# Design review: a helical minibinder for a YkoF-domain protein

The starting design is a 64-residue, three-helix minibinder lying across the β-sheet of its target, the thiamin/hydroxymethyl pyrimidine-binding YkoF putative domain-containing protein from Candidatus Hakubella thermalkaliphila. All structures and binding effects here, however plausible, are computed rather than measured.

Target sequence: MMMAQVSLYPLAQEDLNPAIEEVWKTFKERGLQYRITPMSTCVWAEEDGRVFSALEEAFARARAHGSAVMVMTVTSGGKVKALLEYL

Starting design: SNRERRRRLLAEVQAALDDGDVEKAAKLIVDDATFQWKMMGGNKSKEAQQEQKDAVMEALEAEQ

Modelled complex:
Amino acid sequence: MMMAQVSLYPLAQEDLNPAIEEVWKTFKERGLQYRITPMSTCVWAEEDGRVFSALEEAFARARAHGSAVMVMTVTSGGKVKALLEYL
Amino acid sequence: SNRERRRRLLAEVQAALDDGDVEKAAKLIVDDATFQWKMMGGNKSKEAQQEQKDAVMEALEAEQ
């Protein structure tokens, strides 16, 4: 089991929502569990590859709207359950 | 609101980039990401924060 906290920072864009929404759309389309939090999104799955593959697509789709920085913090194992209690 | 907070942070990041202060922009981003992680009960070492800041600086320089 793996969880990532993902923060997207679109650059030089008047409306930030289109780029950020691509991230949420990617997780939804791939059937991942996720939760939107202030300035970030938490996504998790049993298989690490599902999370990393989704992050790669999400970043590619977000960058179609312009330059962006994506910051990811990842953890695995027993810590995932503890962090999910905060969500 | 979360939308207003996001807009204000990105405005500060963009202002730093407009001034050519890539280090300040990277710090603003990583400090926010670190804060969000810690508010969820997460941990991040000082070394990891610095490595992430360095990586964000490099990415921002590539976009300039």
């Amino acid at each position: 089991m793996m969880m990532a906290q993902v923060s997207l920072y679109p650059l030089a864009q008047e409306d930030l929502n289109p780029a950020i929404e691509e991230v949420w759309k990617t997780f939804k389309e791939r059937g991942l569990q996720y939760r939107i939090t202030p300035m970030s999104t938490c996504v998790w799955a049993e298989e690490d590859g599902r999370v990393f593959s989704a992050l790669e697509e999400a970043f590619a789709r977000a960058r179609a709207h312009g330059s962006a920085v994506m910051v990811m913090t990842v953890t695995s194992g027993g810590k995932v359950k503890a962090l999910l209690e905060y969500l | 609101s979360n939308r207003e907070r996001r807009r204000r942070l990105l405005a500060e990041v963009q202002a730093a980039l407009d001034d050519g202060d890539v280090e300040k922009a990277a710090k603003l981003i990583v400090d926010d990401a670190t804060f969000q992680w810690k508010m969820m009960g997460g941990n991040k070492s000082k070394e990891a924060q610095q490595e992430q800041k360095d990586a964000v600086m490099e990415a921002l320089e590539a976009e300039q």

The binder's first helix meets target Leu16, Ile20 and the Pro38–Met39 loop. Its second crosses the sheet at target Gln5, Tyr9 and Val71, and its third runs past target Val69. Each variant is built on the current lead, initially this design.

## Arg6Ile and Asp32Tyr

Binder Arg6, in the first helix, lies against target Leu16, Ile20 and Met39; binder Asp32, in the second, hydrogen-bonds to target Tyr9. The variant is predicted to be less able to bind and is dropped. It has no reliable placement, so the lost hydrogen bond is only a possible cause.

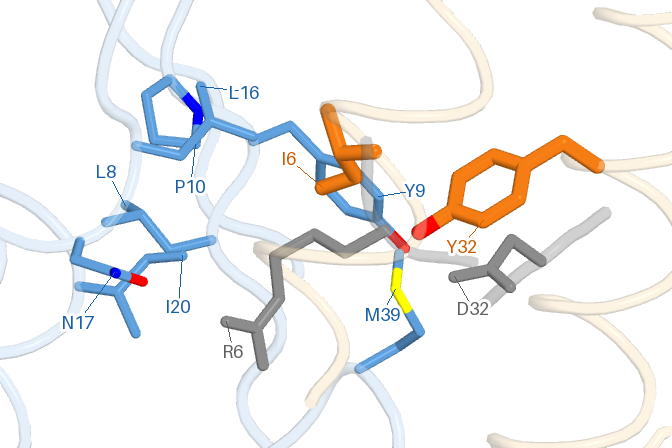
Arg6Ile and Asp32Tyr overlaid on the earlier pose near target Tyr9, Leu16 and Met39, with old side chains gray, new ones orange and target residues blue. These views use one predicted model apiece and draw its polar contacts as dashes; a bond that most other predictions lack is treated as absent in the text.

## Leu9Met and Asn43Tyr

Binder Leu9, in the first helix, touches target Tyr9 and Met39, while the binder's loop residue Asn43 has no lasting contact. The modelled interface is about as stable as before, and the lead stands. Methionine retains only the Tyr9 contact and the new tyrosine finds no partner, suggesting that position 9 tolerates a similarly sized hydrophobe.

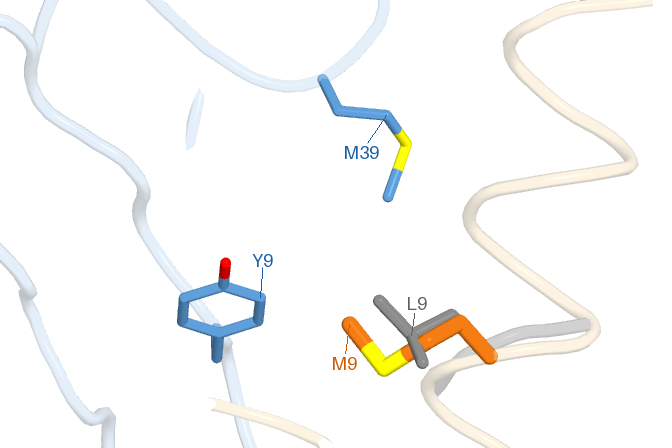
Leu9Met beside target Tyr9 and Met39.

## Arg6Leu and Gly41Ala

Binder Arg6 covers the target's Leu16 patch, and Gly41, in a binder loop, grazes target Leu83 and Tyr86. The pair is predicted to hurt binding and is set aside. No dependable complex emerges. The loop may need glycine's backbone freedom, but neither mutation is isolated.

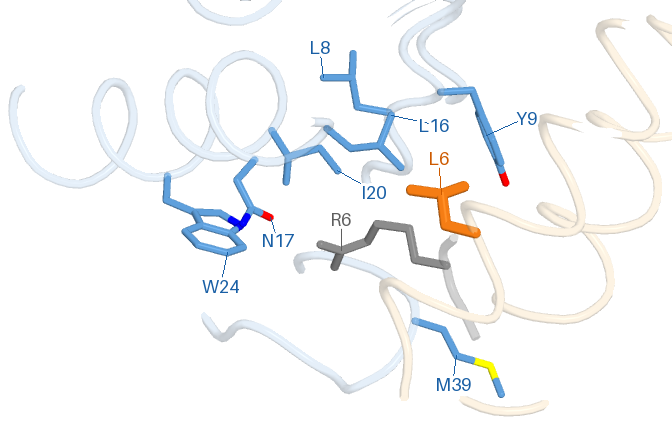
Arg6Leu near target Leu16, Ile20 and Met39.

## Asp32Phe and Lys44Tyr

Binder Asp32 bonds to target Tyr9, and the binder's loop residue Lys44 just reaches target Thr73. On this prediction, the mutations make binding weaker, so the lead is unchanged. The docking is uncertain, but a second setback involving an aromatic at 32 suggests that Tyr9 prefers a small hydrogen-bond acceptor there.

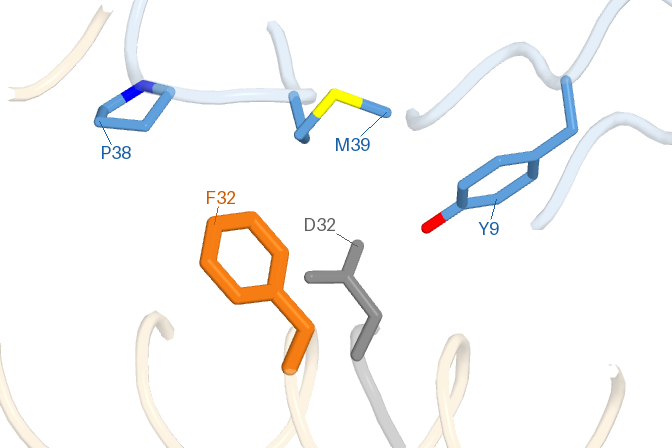
Asp32Phe near target Tyr9, Pro38 and Met39.

## Gln36Gly and Met40Ile

In the binder's second helix, Gln36 contacts target Met39 and bonds through its backbone to target Gln5. Binder Met40 meets target Gln5, Cys42 and Leu87. Next to the current lead, the variant is predicted to bind better, and it takes over.

Gly36 only brushes its old partners, and Ile40 keeps Leu87. Elsewhere, binder Arg5 bonds to the target's Pro38 backbone, the binder's Ala33 backbone bonds to target Gln5, and binder Phe35 gains target Met39 as binder Arg6 loses it. Shorter side chains may let the helix settle closer to the sheet.

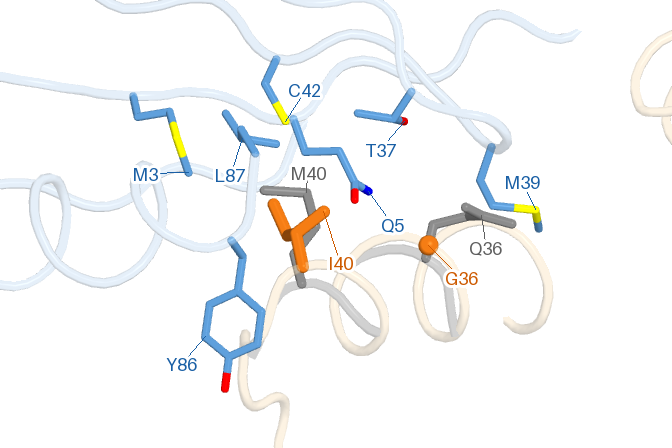
Gln36Gly and Met40Ile among target Gln5, Met39, Cys42 and Leu87.

## Leu9Val and Trp37Phe

Binder Leu9 rests on target Tyr9. Binder Trp37, in the second helix, spans target Met3, Gln5, Thr73, Thr75 and Leu83. With these mutations, predicted binding is far worse, and neither is kept. The variant cannot be placed with confidence; smaller side chains probably leave one or both sites underfilled.

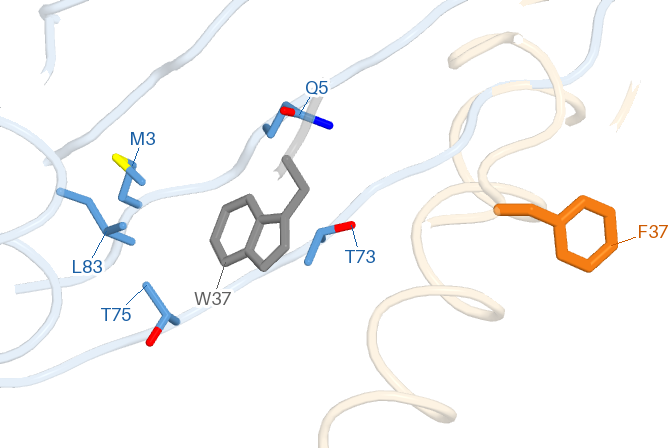
Trp37Phe overlaid on the earlier pose, with target Met3, Gln5, Thr73, Thr75 and Leu83.

## Phe35Ala and Glu63Met

Binder Phe35, in the second helix, touches target Met39. Binder Glu63, ending the third, forms a salt bridge with target Arg63 and a hydrogen bond with target Ser67. The variant is expected to be better able to bind and becomes the lead.

Ala35 still reaches Met39, while Met63 skims target Leu11 and Ser67 through Val69. Binder Trp37 loses its backbone bond to target Gln5. These contacts do not explain the gain.

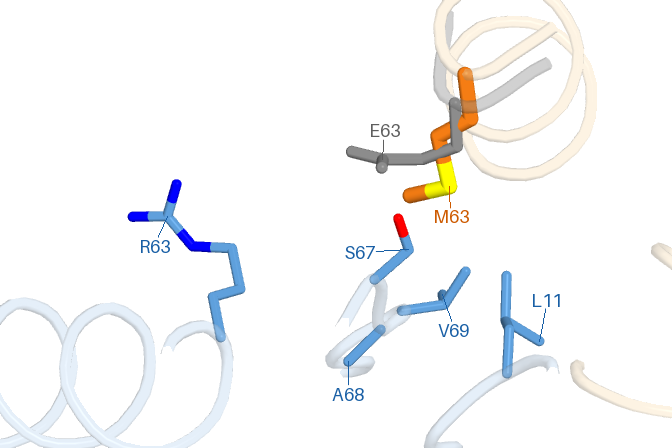
Glu63Met near target Leu11, Arg63, Ser67 and Val69.

## Ala33Ile and Gly41Val

Binder Ala33, in the second helix, sits against target Val71 and bonds through its backbone to target Tyr9; binder Gly41 borders target Leu83 and Tyr86. The modelled interface is far less stable, and the variant is discarded. No clear binding geometry results. Branched side chains plausibly prop the helix off the sheet or strain the loop.

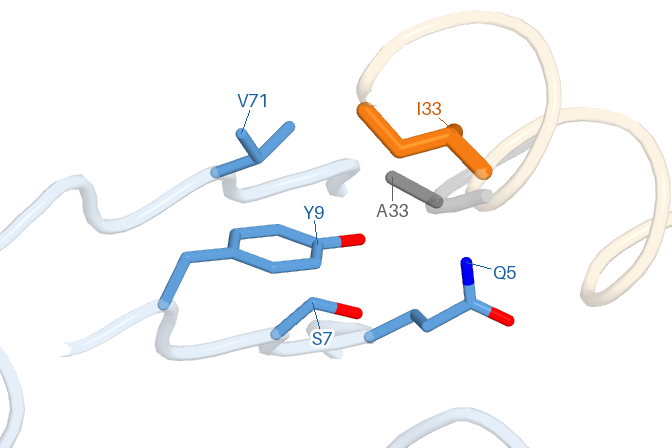
Ala33Ile facing target Gln5, Ser7, Tyr9 and Val71.

## Leu10Lys and Gly36Tyr

Binder Leu10, in the first helix, contacts target Tyr9 and Leu16, while binder Gly36 lightly meets target Gln5 and Met39. The pair is computed to hurt binding greatly and is rejected. Its placement is unresolved, but either a charge on a hydrophobic patch or a ring in a tight space could be responsible.

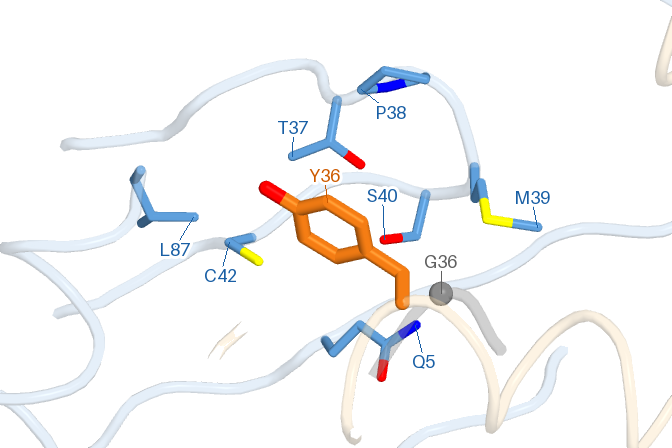
Gly36Tyr near target Gln5, Thr37 and Met39.

## Trp37Met and Met63Gln

Binder Trp37 covers the target's sheet around Gln5 and Thr73, and binder Met63 loosely contacts the region around target Ser67. On this prediction, binding becomes much weaker, and the lead stays.

Met37 keeps target Gln5 and Thr73 but loses Met3, Thr75 and Leu83. Binder Gln63 bonds to Ser67, and binder Ile40 gains target Gln5 and Thr37. These additions apparently cannot replace the broad indole ring.

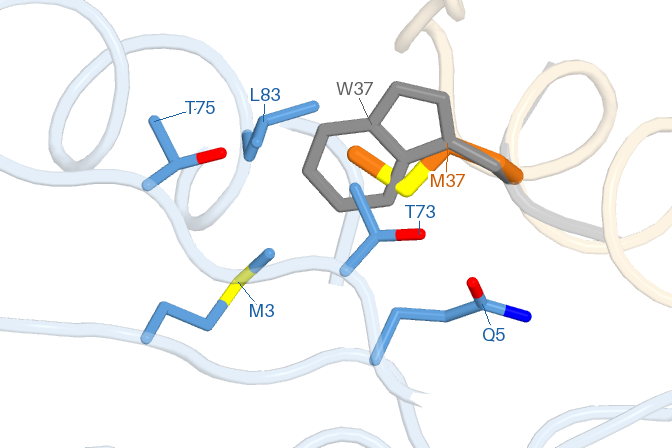
Trp37Met among target Met3, Gln5, Thr73, Thr75 and Leu83.

## Leu10Tyr and Gly36Thr

Binder Leu10 adjoins target Tyr9 and Leu16, and binder Gly36 passes close to target Gln5 and Met39. Next to the current lead, the variant is predicted to bind far worse and is dropped. There is no trustworthy pose to inspect, though both mutations add bulk, making crowding a reasonable guess.

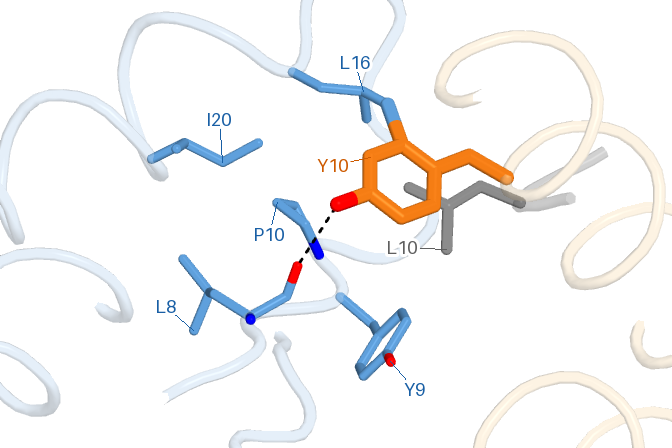
Leu10Tyr near target Tyr9, Pro10 and Leu16.

## Arg3Gln and Arg6Leu

In the binder's first helix, Arg3 grazes target Asn17, and Arg6 lies on target Leu16 and Ile20. With these mutations, predicted binding is better, and both are carried forward.

Leu6 engages target Tyr9 and Leu16, while Gln3 skims target Asp15 through Asn17. Binder Arg5 gains a bond to the target's Met39 backbone, and binder Ala33 leans on Tyr9. Binder Gln14 and Ile29 lose their bonds to target Ala12 and Tyr9, respectively. Leucine plausibly suits this nonpolar patch; its earlier setback may reflect Gly41Ala or the different background.

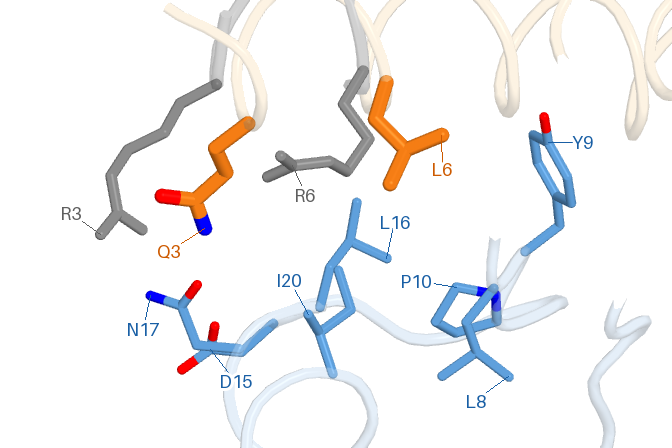
Arg3Gln and Arg6Leu beside target Tyr9, Leu16, Asn17 and Ile20.

## Lys44Gly and Leu60Glu

Binder Lys44 has a glancing contact with target Thr73, as does binder Leu60, in the third helix, with target Leu11 and Val69. The computed interface is far less stable, so the lead holds.

Neither new residue keeps a steady contact. Binder Trp37 regains its bond to target Gln5, but binder Ala33, Val56 and Met63 lose their packing against target Tyr9, Val69 and Leu11, respectively. A carboxylate near this hydrophobic surface may dislodge the third helix, though a looser loop could contribute.

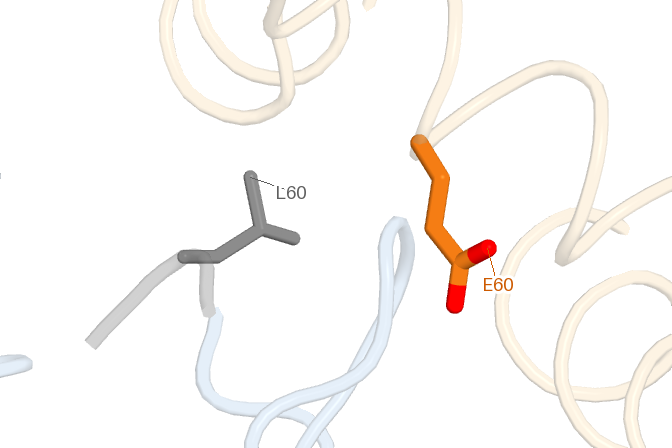
Leu60Glu, with the old binder overlaid on the new pose and no target residue near enough to draw.

## Asn2Trp and Glu51Ala

Binder Asn2, at the start of the first helix, touches target Pro38; binder Glu51, in the third, has no regular partner. The pair is predicted to help binding and becomes the lead.

Trp2 reaches Asn17, Ile20 and Trp24 on a target helix. Ala51 stays out of contact, and binder Ala33 no longer leans on target Tyr9. The large ring's added coverage is the likelier cause, although it is not tested alone.

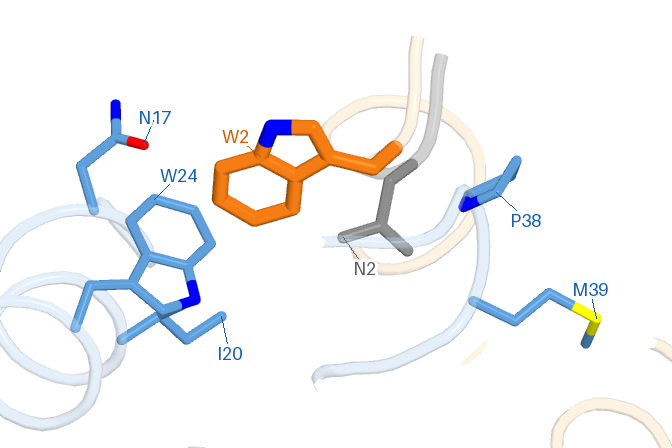
Asn2Trp with target Asn17, Ile20, Trp24 and Pro38.

## Val22Ile and Lys53Phe

Neither Val22, in the binder's second helix, nor Lys53, in its third, consistently touches the target. On this prediction, the mutations make binding stronger, and both are kept.

The new residues also stay off the interface, but the binder's Trp37 backbone bonds to target Gln5 and binder Gln52 bonds to target Thr73. The effect may be indirect, through better packing within the binder.

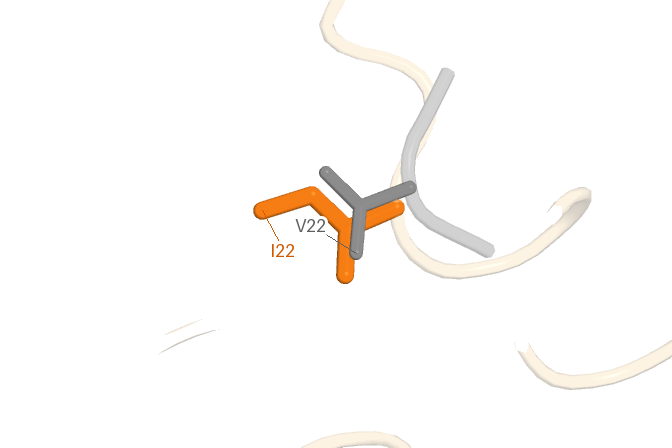
Val22Ile, with no target residue close enough to show.

## Gln3Leu and Leu10Ile

Binder Gln3 brushes target Leu16 and Asn17, and binder Leu10 contacts target Tyr9, Pro10 and Leu16. Next to the current lead, the variant is expected to bind worse and is not kept.

Leu3 grazes only Asn17, and Ile10 retains only Tyr9. Binder Arg5 loses its bond to target Met39, although binder Trp2 gains target Pro38 and binder Gln14 bonds to target Ala12. Isoleucine branches nearer the backbone and probably fills leucine's site less well.

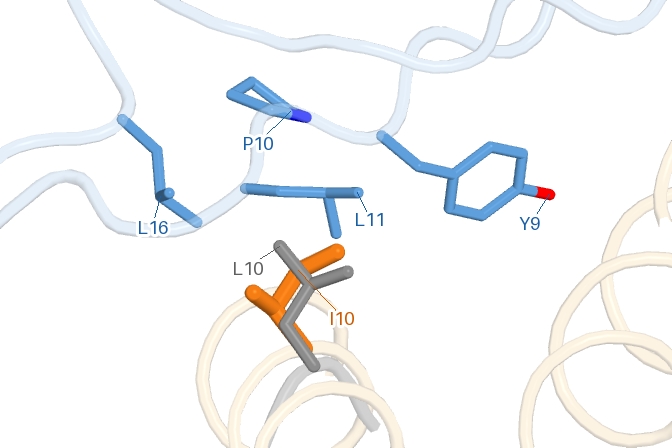
Leu10Ile beside target Tyr9, Pro10, Leu11 and Leu16.

## Asp32Glu and Ile40Phe

Binder Asp32 rests against and bonds to target Tyr9, while binder Ile40 touches target Leu87. With these mutations, modelled binding is far worse, and the lead is retained.

Glu32 loses the hydrogen bond, while Phe40 reaches target Tyr86 as well as Leu87. Binder Trp2 gains target Pro38, but binder Arg5 and Ala33 lose their bonds to target Met39 and Tyr9, respectively, and binder Ala35 parts from that methionine. The longer acid, the larger ring or both may displace the second helix.

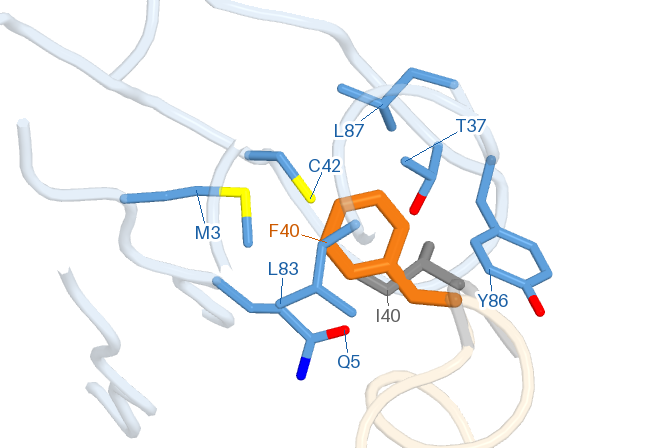
Ile40Phe near target Gln5, Cys42, Tyr86 and Leu87.

## The final design and what the target wants

The best design carries Asn2Trp, Arg3Gln, Arg6Leu, Val22Ile, Phe35Ala, Gln36Gly, Met40Ile, Glu51Ala, Lys53Phe and Glu63Met. It is predicted to bind far better than the start, with a confidently modelled interface.

Final design: SWQERLRRLLAEVQAALDDGDIEKAAKLIVDDATAGWKMIGGNKSKEAQQAQFDAVMEALEAMQ

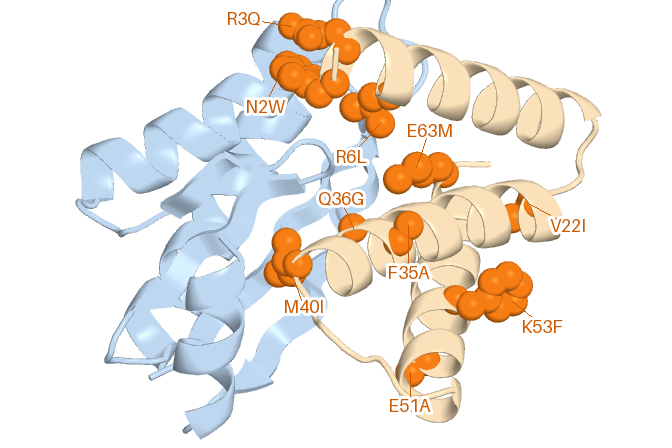
The final complex, with the target pale blue, the binder pale orange and side chains that differ from the start as orange spheres.

The predictions favor surrounding target Tyr9 with binder leucines at 6, 9 and 10 and isoleucine at 29, with the short Asp32 supplying a hydrogen bond. They also favor broad aromatic coverage, from binder Trp37 on the sheet and Trp2 against target Ile20 and Trp24. Small binder residues, Ala33 and Gly36, together with a compact Ile40, appear to bring the second helix's backbone within bonding reach of target Gln5 and Tyr9. The third helix fares best with nonpolar side chains at 56, 60 and 63, toward target Leu11 and Val69, while binder Arg5 and Gln52 add hydrogen bonds at the margins.

The predictions disfavor variants that shrink binder Trp37, replace Leu10, add bulk at 32, 33, 36 or 41, or introduce a ring at 40 or a negative charge at 60. Because every mutation comes paired with another, these single-position preferences remain inferences.